Engineer: The target is an HTH deoR-type domain-containing protein from Gilliamella.

Target sequence: MAKVNTSLLKRRLDIAEIVRKQGEVKVDELSELLNVSGVTIRQDLNYLEQQGYLKRSFGGAIYLQPKDNFDKSHLDSNNEANNSYSDISLIMRCLSFINDGDTVCLLNGRITSKLIPYLYNKKNLTLLVNDLSFAMLAKDYIQGEIVLIGGVFNQKYTNFDKKDVQTILTKYELTTVIFEIEAINIDDEIAISNGQLMEGYQLLLNNAHCRIALLPSRIEENDTFGFAPLQQIDVIILSNSTMAEYHQQITNCSFKQSSVNKDSVIYQNSMKN

Starting minibinder: MTKEDFEAFVKEFFEDVQKLIKELLGGDADVTIRNFADIEEALQRLTGDQRRKVYLFMDLMLQGFRDAMRQ

Backbone model:
Amino acid sequence: MAKVNTSLLKRRLDIAEIVRKQGEVKVDELSELLNVSGVTIRQDLNYLEQQGYLKRSFGGAIYLQPKDNFDKSHLDSNNEANNSYSDISLIMRCLSFINDGDTVCLLNGRITSKLIPYLYNKKNLTLLVNDLSFAMLAKDYIQGEIVLIGGVFNQKYTNFDKKDVQTILTKYELTTVIFEIEAINIDDEIAISNGQLMEGYQLLLNNAHCRIALLPSRIEENDTFGFAPLQQIDVIILSNSTMAEYHQQITNCSFKQSSVNKDSVIYQNSMKN
Amino acid sequence: MTKEDFEAFVKEFFEDVQKLIKELLGGDADVTIRNFADIEEALQRLTGDQRRKVYLFMDLMLQGFRDAMRQ
Repeated sequence: MAKVNTSLLKRRLDIAEIVRKQGEVKVDELSELLNVSGVTIRQDLNYLEQQGYLKRSFGGAIYLQPKDNFDKSHLDSNNEANNSYSDISLIMRCLSFINDGDTVCLLNGRITSKLIPYLYNKKNLTLLVNDLSFAMLAKDYIQGEIVLIGGVFNQKYTNFDKKDVQTILTKYELTTVIFEIEAINIDDEIAISNGQLMEGYQLLLNNAHCRIALLPSRIEENDTFGFAPLQQIDVIILSNSTMAEYHQQITNCSFKQSSVNKDSVIYQNSMKN
Repeated sequence: MTKEDFEAFVKEFFEDVQKLIKELLGGDADVTIRNFADIEEALQRLTGDQRRKVYLFMDLMLQGFRDAMRQ
């Protein structure tokens, strides 16, 4: 039967929890604890690393702890509100903004690929992506058209240029652009880490009906490039752990909290009905 | 994949999430999960550790479906 293996999922869940609680664990320890072979444990650890939940180490695994804007107090093993798993809350919050028949542009980022499987029940969705791996993932879940925004390919990134985005915009009317930002700078600009993408992003933002910015928990520090005023954005979704840093700035730019839960907050621009 | 396989996965996904949340709440909790909005609501009844477990489970389920369909 082509069915999800429930016992495999439960074992992988247990492994991820053990690695998180202990910080580092060896294959032999997991093998004994779970009563499975070391080969099986290594396969599970490789899978979990590929999904971004841990990092392989020599003979074991190490927990991936999200970084929080130079605040080292969040490295406490008991600070559960700041772990990277809560970024799935941001992904789930996007779902209420996406309707059947929409044309959605999803730009690559650390967490944005995780939205694609959650769109499986949207009918007649046209999904525009700027990353080959997003397109390949989307073919397994998306009921509708998948469009890859072209550019000069390299092994790591699809280069944008303005002409490639302009060509797509002659064929598709964008309902929504969903994208990840690294920061909001002191000049109230949203910022990304790859400056080569700025012009393509600007064109997509200018031509969408709804612009949704995701600001997840930070894992690493990067140089950033401001590329659009915060006030151009319709919806900002960020983790509660990140909210304390940005709340005042976002509300000073006429955004209003429209929904708060234990893991994330939605801000909507009051100047954009 | 067939339409029937896809519909079976959708049902299995929410049933398994429901089972996990019930277990986390003590096994006798009155929880009904039919869609993602129900999941969001139920998550508010859980601790941070418990919510993280549900998030990981959902992500692994969705990736496991992809793996099963590729065989």

Analyst: Every structure here is a computed model of target and binder, so the binding outcomes are predictions rather than measurements.

Engineer: What happens with alanine in place of Arg51 and methionine in place of Arg66, both in binder helix 3?

Analyst: Predicted affinity is lower, so the start remains the current lead. Ala51 has no stable contact, while Met66 still touches target Leu137 and Tyr141. The arginines' salt bridges to target Asp263 and Asp140 both vanish, a plausible cause, though neither edit is isolated.

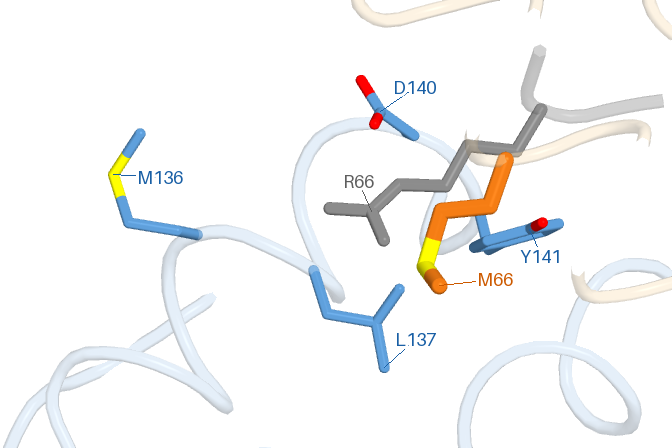
Methionine in place of Arg66 near target Leu137, Asp140 and Tyr141, with the old side chain gray, the new orange and target residues blue. Each close-up shows one of several predicted models, with close polar atoms joined by dashes; the text goes by what most predictions agree on, which may be fewer bonds.

Engineer: And aspartate in place of Phe57 with lysine in place of Ala68, in the same helix?

Analyst: The pair is predicted to be neutral and is dropped. Asp57 rests against target Leu13, which phenylalanine only grazes, but binder Lys53 and Leu56 lose that leucine. Position 68 stays peripheral.

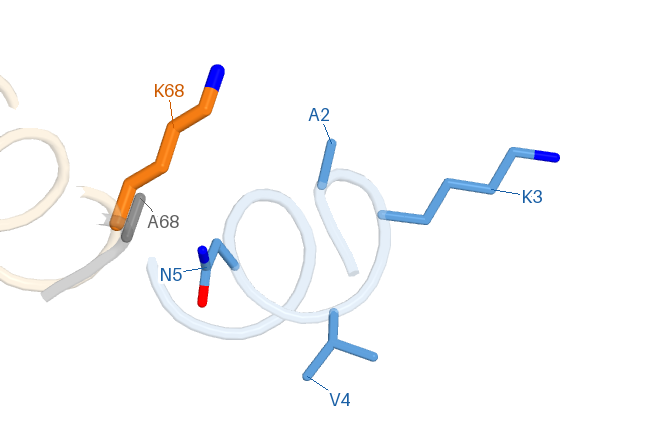
Lysine in place of Ala68, with target Ala2, Lys3 and Asn5.

Engineer: What about arginine in place of Lys53 and glutamate in place of Asp59, also in helix 3?

Analyst: Predicted affinity is higher, and this becomes the current lead. Arg53 keeps target Leu13 and trades contact with target Glu17 for a salt bridge to Asp14. Glu59 retains the hydrogen bond to target Tyr53 and reaches Ile88, but gives up the bridge to Lys114. Longer reach may help at either position.

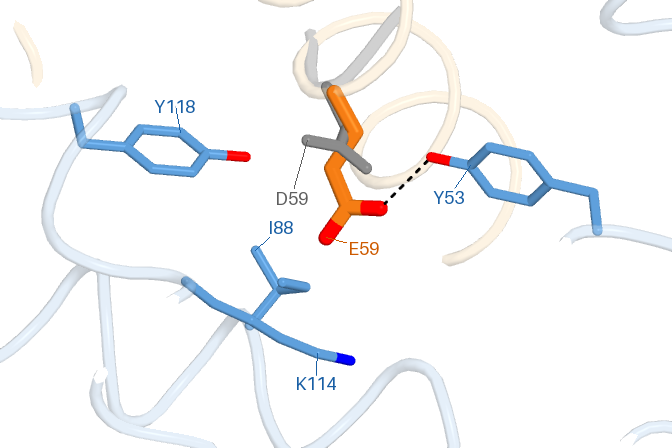
Glutamate in place of Asp59, with target Tyr53, Ile88 and Lys114.

Engineer: Further along that helix, methionine in place of Phe65?

Analyst: Predicted affinity is about the same, so Phe65 stays. The side chain switches from target Tyr141 to Tyr120, perhaps exchanging one hydrophobic contact for a comparable one.

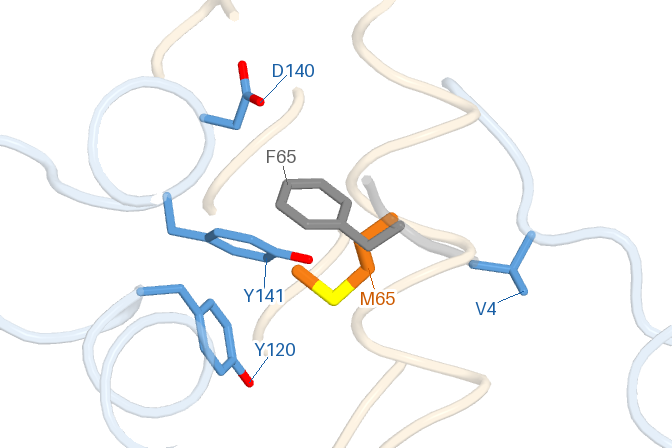
Methionine in place of Phe65, with target Tyr120 and Tyr141.

Engineer: How does proline in place of Met1 fare, in the binder's opening loop?

Analyst: It is predicted to be strongly beneficial and joins the current lead. Both residues touch target Asp140. Elsewhere, binder Glu12 gains packing and a hydrogen bond with target Val4, and binder Glu59 moves its hydrogen bond from target Tyr53 to Tyr118. Proline's rigidity may settle the terminus, but the local contact does not explain so large a gain.

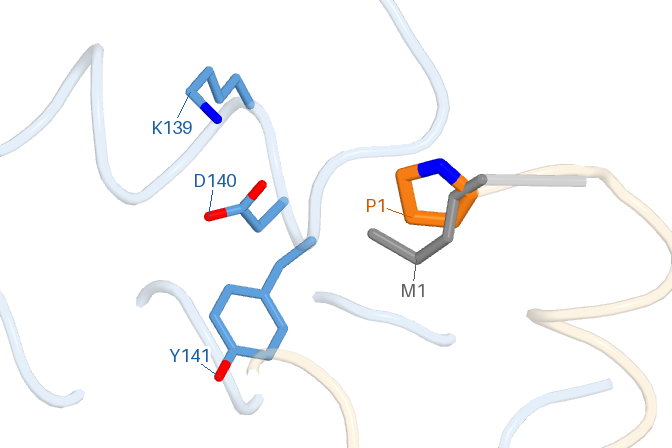
Proline in place of Met1, with target Lys139, Asp140 and Tyr141.

Engineer: Then phenylalanine in place of Pro1, with tyrosine in place of Leu60 in helix 3?

Analyst: Predicted affinity is much lower, and neither edit is kept. Phe1 leaves target Asp140 for Ala2. Tyr60 keeps leucine's partners, target Leu9, Arg12 and Leu13, and adds Leu48 and Tyr53, while binder Asp67 loses its hydrogen bond to target Tyr47. The ring may crowd this site, or losing proline may be the cost.

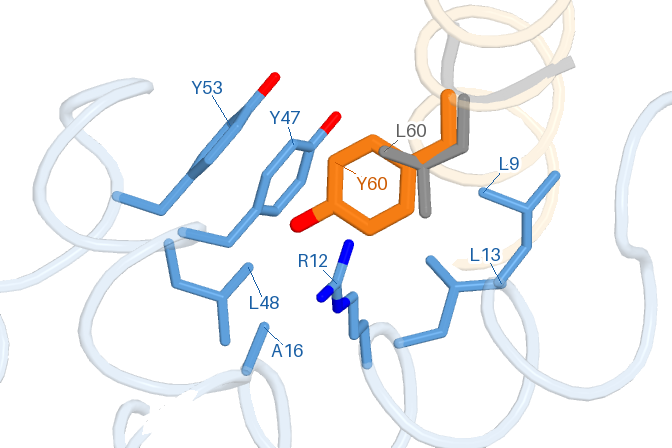
Tyrosine in place of Leu60, with target Leu9, Arg12, Leu13, Leu48 and Tyr53.

Engineer: What does glutamate in place of Ala68 do, late in helix 3?

Analyst: The edit is predicted to be neutral and is set aside. Both side chains only brush the target's N-terminus, which probably leaves a charge here little to act on.

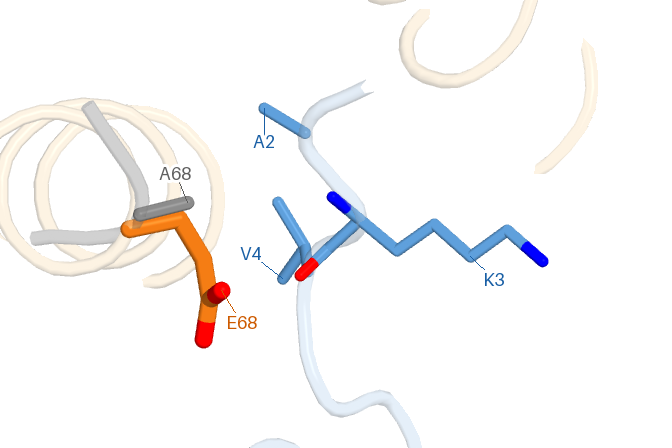
Glutamate in place of Ala68, with target Ala2 and Lys3.

Engineer: And isoleucine in place of Phe13 in helix 1, with tyrosine in place of Phe36 in helix 2?

Analyst: This step is predicted to be strongly deleterious, so both phenylalanines stay. Ile13 largely loses the ring's contact with target Tyr120. Tyr36 still meets target Leu95, Tyr118 and Tyr120, adding a hydrogen bond to the last. Lost aromatic packing or the cost of burying a hydroxyl could outweigh that bond.

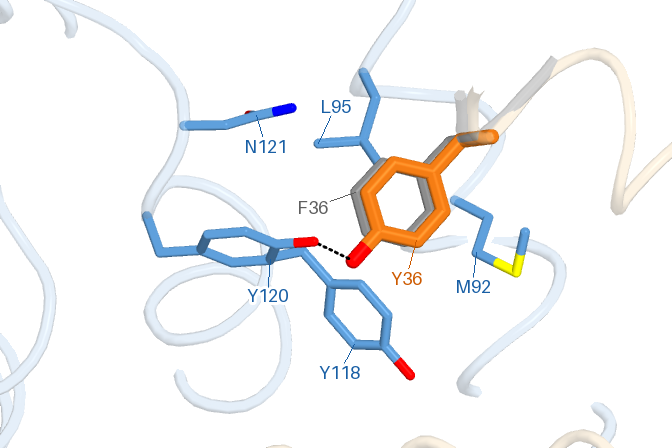
Tyrosine in place of Phe36, with target Leu95, Tyr118 and Tyr120.

Engineer: What about aspartate in place of Val10 in helix 1 and glutamate in place of Gln44 in helix 2?

Analyst: Together they are predicted to be beneficial, and both enter the current lead. Where valine only lies against target Tyr120 and Asn121, Asp10 hydrogen-bonds to both. Glu44 preserves glutamine's hydrogen bonds with target Lys262 and now also packs against that positive residue. Better polar matching at either site could account for the gain.

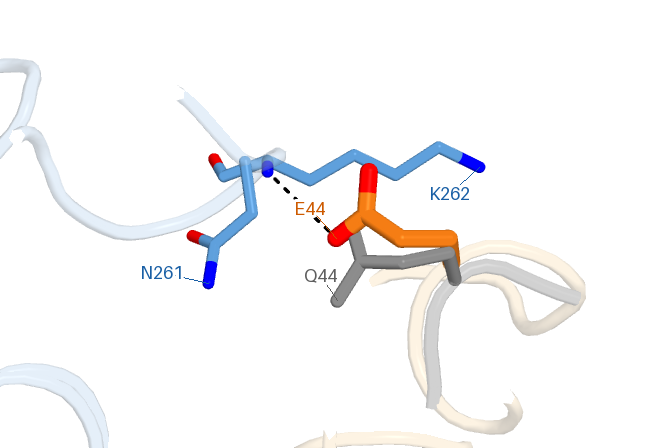
Glutamate in place of Gln44, with target Asn261 and Lys262.

Engineer: Back in helix 3, methionine in place of Leu62 and alanine in place of Gly64?

Analyst: Predicted affinity hardly moves, and the current lead stands. Met62 reproduces leucine's contacts with target Pro117, Tyr118 and Tyr120. Alanine's methyl group settles against target Val4 and Leu9, where glycine offers little, without evident benefit.

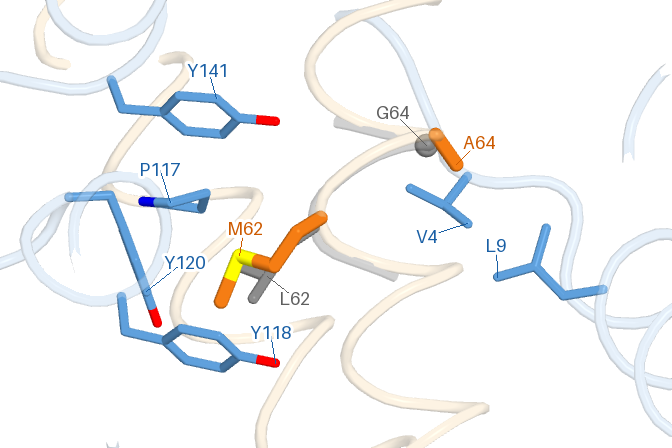
Methionine in place of Leu62 and alanine in place of Gly64, with target Val4, Leu9, Pro117, Tyr118 and Tyr120.

Engineer: How about tyrosine in place of Phe6 in helix 1, plus phenylalanine in place of Met61 in helix 3?

Analyst: The combination is predicted to be neutral and is not retained. Tyr6 adds a hydrogen bond to the backbone of target Tyr141. Phe61 covers target Val4 and Leu9 as methionine does, suggesting that either hydrophobic shape fits.

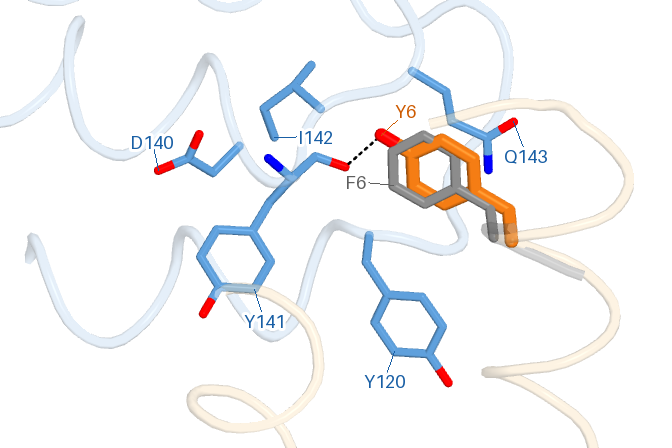
Tyrosine in place of Phe6, with target Tyr120, Tyr141 and Gln143.

Engineer: And tyrosine in place of Phe6 alone?

Analyst: Predicted affinity is again essentially unchanged, so Phe6 remains. Either ring sits against target Tyr120, Tyr141 and Gln143. The hydroxyl's new hydrogen bond may merely repay those it loses with water.

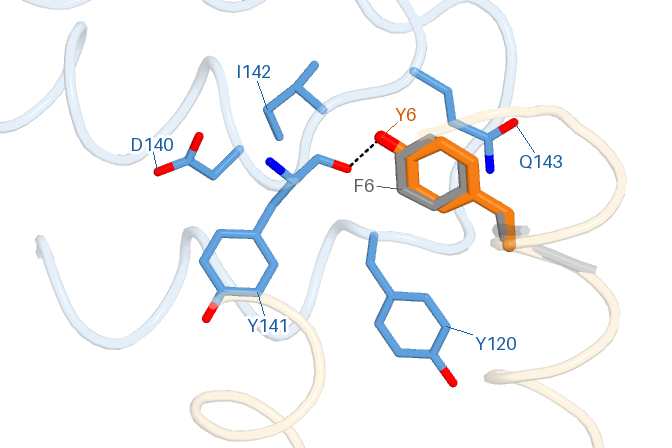
Tyrosine in place of Phe6, near target Tyr120 and Asp140 through Gln143.

Engineer: What follows from arginine in place of Phe9 in helix 1 and isoleucine in place of Glu59 in helix 3?

Analyst: Predicted affinity is far lower, and the pair is discarded. Arg9 loses the ring's hold on target Val4 and Tyr120. Ile59 keeps target Ile88 but loses Tyr118, hydrogen bond included. Binder Arg66 also loses its bridge to target Asp140. Either edit could be responsible.

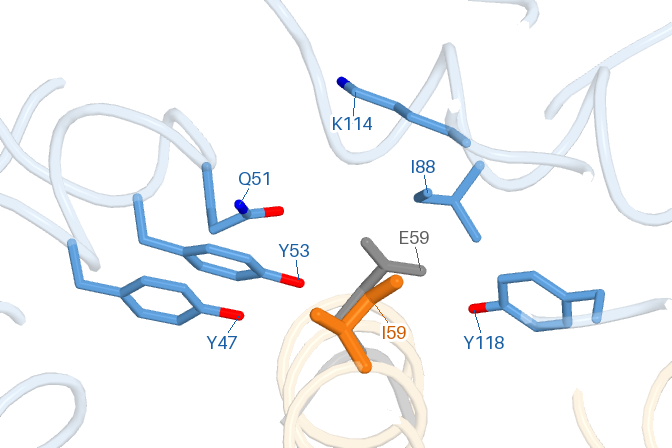
Isoleucine in place of Glu59, with target Tyr53, Ile88 and Tyr118.

Engineer: And isoleucine in place of Glu44 with aspartate in place of Glu59?

Analyst: This step is predicted to be neutral, leaving the current lead in place. Ile44 lets go of target Asn261 and Lys262, while Asp59 hydrogen-bonds to target Tyr53 instead of Tyr118. Unless the effects cancel, neither glutamate seems essential, which hints that Arg53 and Asp10 matter more in their respective pairs.

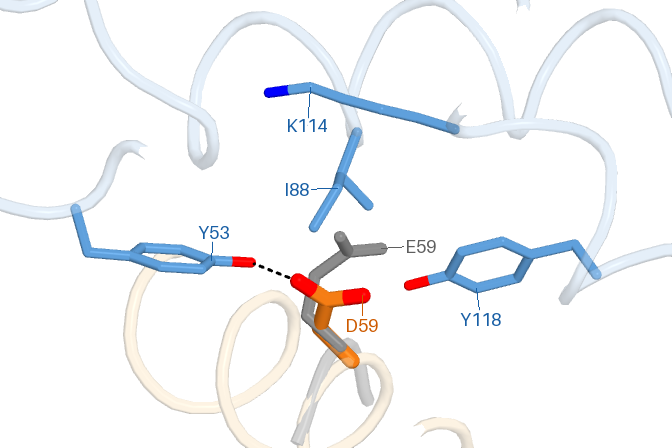
Aspartate in place of Glu59, with target Tyr53, Ile88 and Tyr118.

Engineer: Which design ranks highest overall?

Analyst: The one from the ninth step, carrying Pro1, Asp10, Glu44, Arg53 and Glu59. Its predicted affinity is much higher than the start's, and its interface is modelled with confidence.

Its sequence: PTKEDFEAFDKEFFEDVQKLIKELLGGDADVTIRNFADIEEALERLTGDQRRRVYLFMELMLQGFRDAMRQ

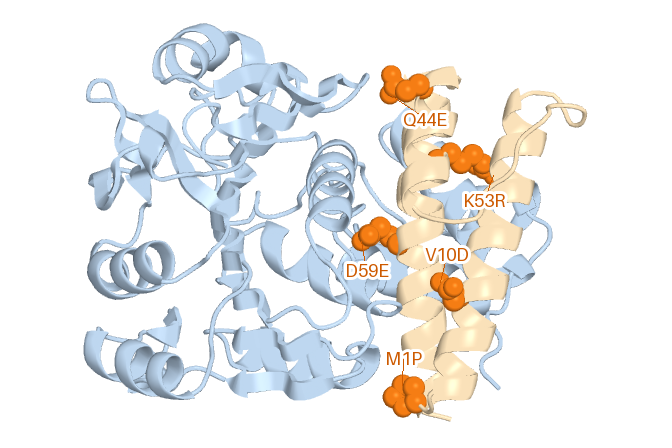
The final complex, with the target pale blue, the binder pale orange and side chains that differ from the start as orange spheres.

Engineer: What does this target want from a binder?

Analyst: The predictions favor hydrophobic packing surrounded by matched polar groups. Binder Phe6, Phe9, Phe36 and Leu62 gather around target Tyr120, while binder Leu60 and Met61 cover target Leu9. Binder arginines at 51, 53 and 66 pair with target Asp263, Asp14 and Asp140. Proline at binder position 1 has the clearest individual support. Aspartate at 10 and an acidic hydrogen-bond acceptor at 59 are favored only on the evidence of paired edits.

Binder positions 6, 61, 62 and 65 tolerate similar side chains, and 68 accepts either charge. The predictions disfavor removing Arg51 and Arg66 together, isoleucine at 13 with tyrosine at 36, aromatic rings at both 1 and 60, and arginine at 9 with isoleucine at 59. An extra contact or hydrogen bond does not by itself ensure higher predicted affinity.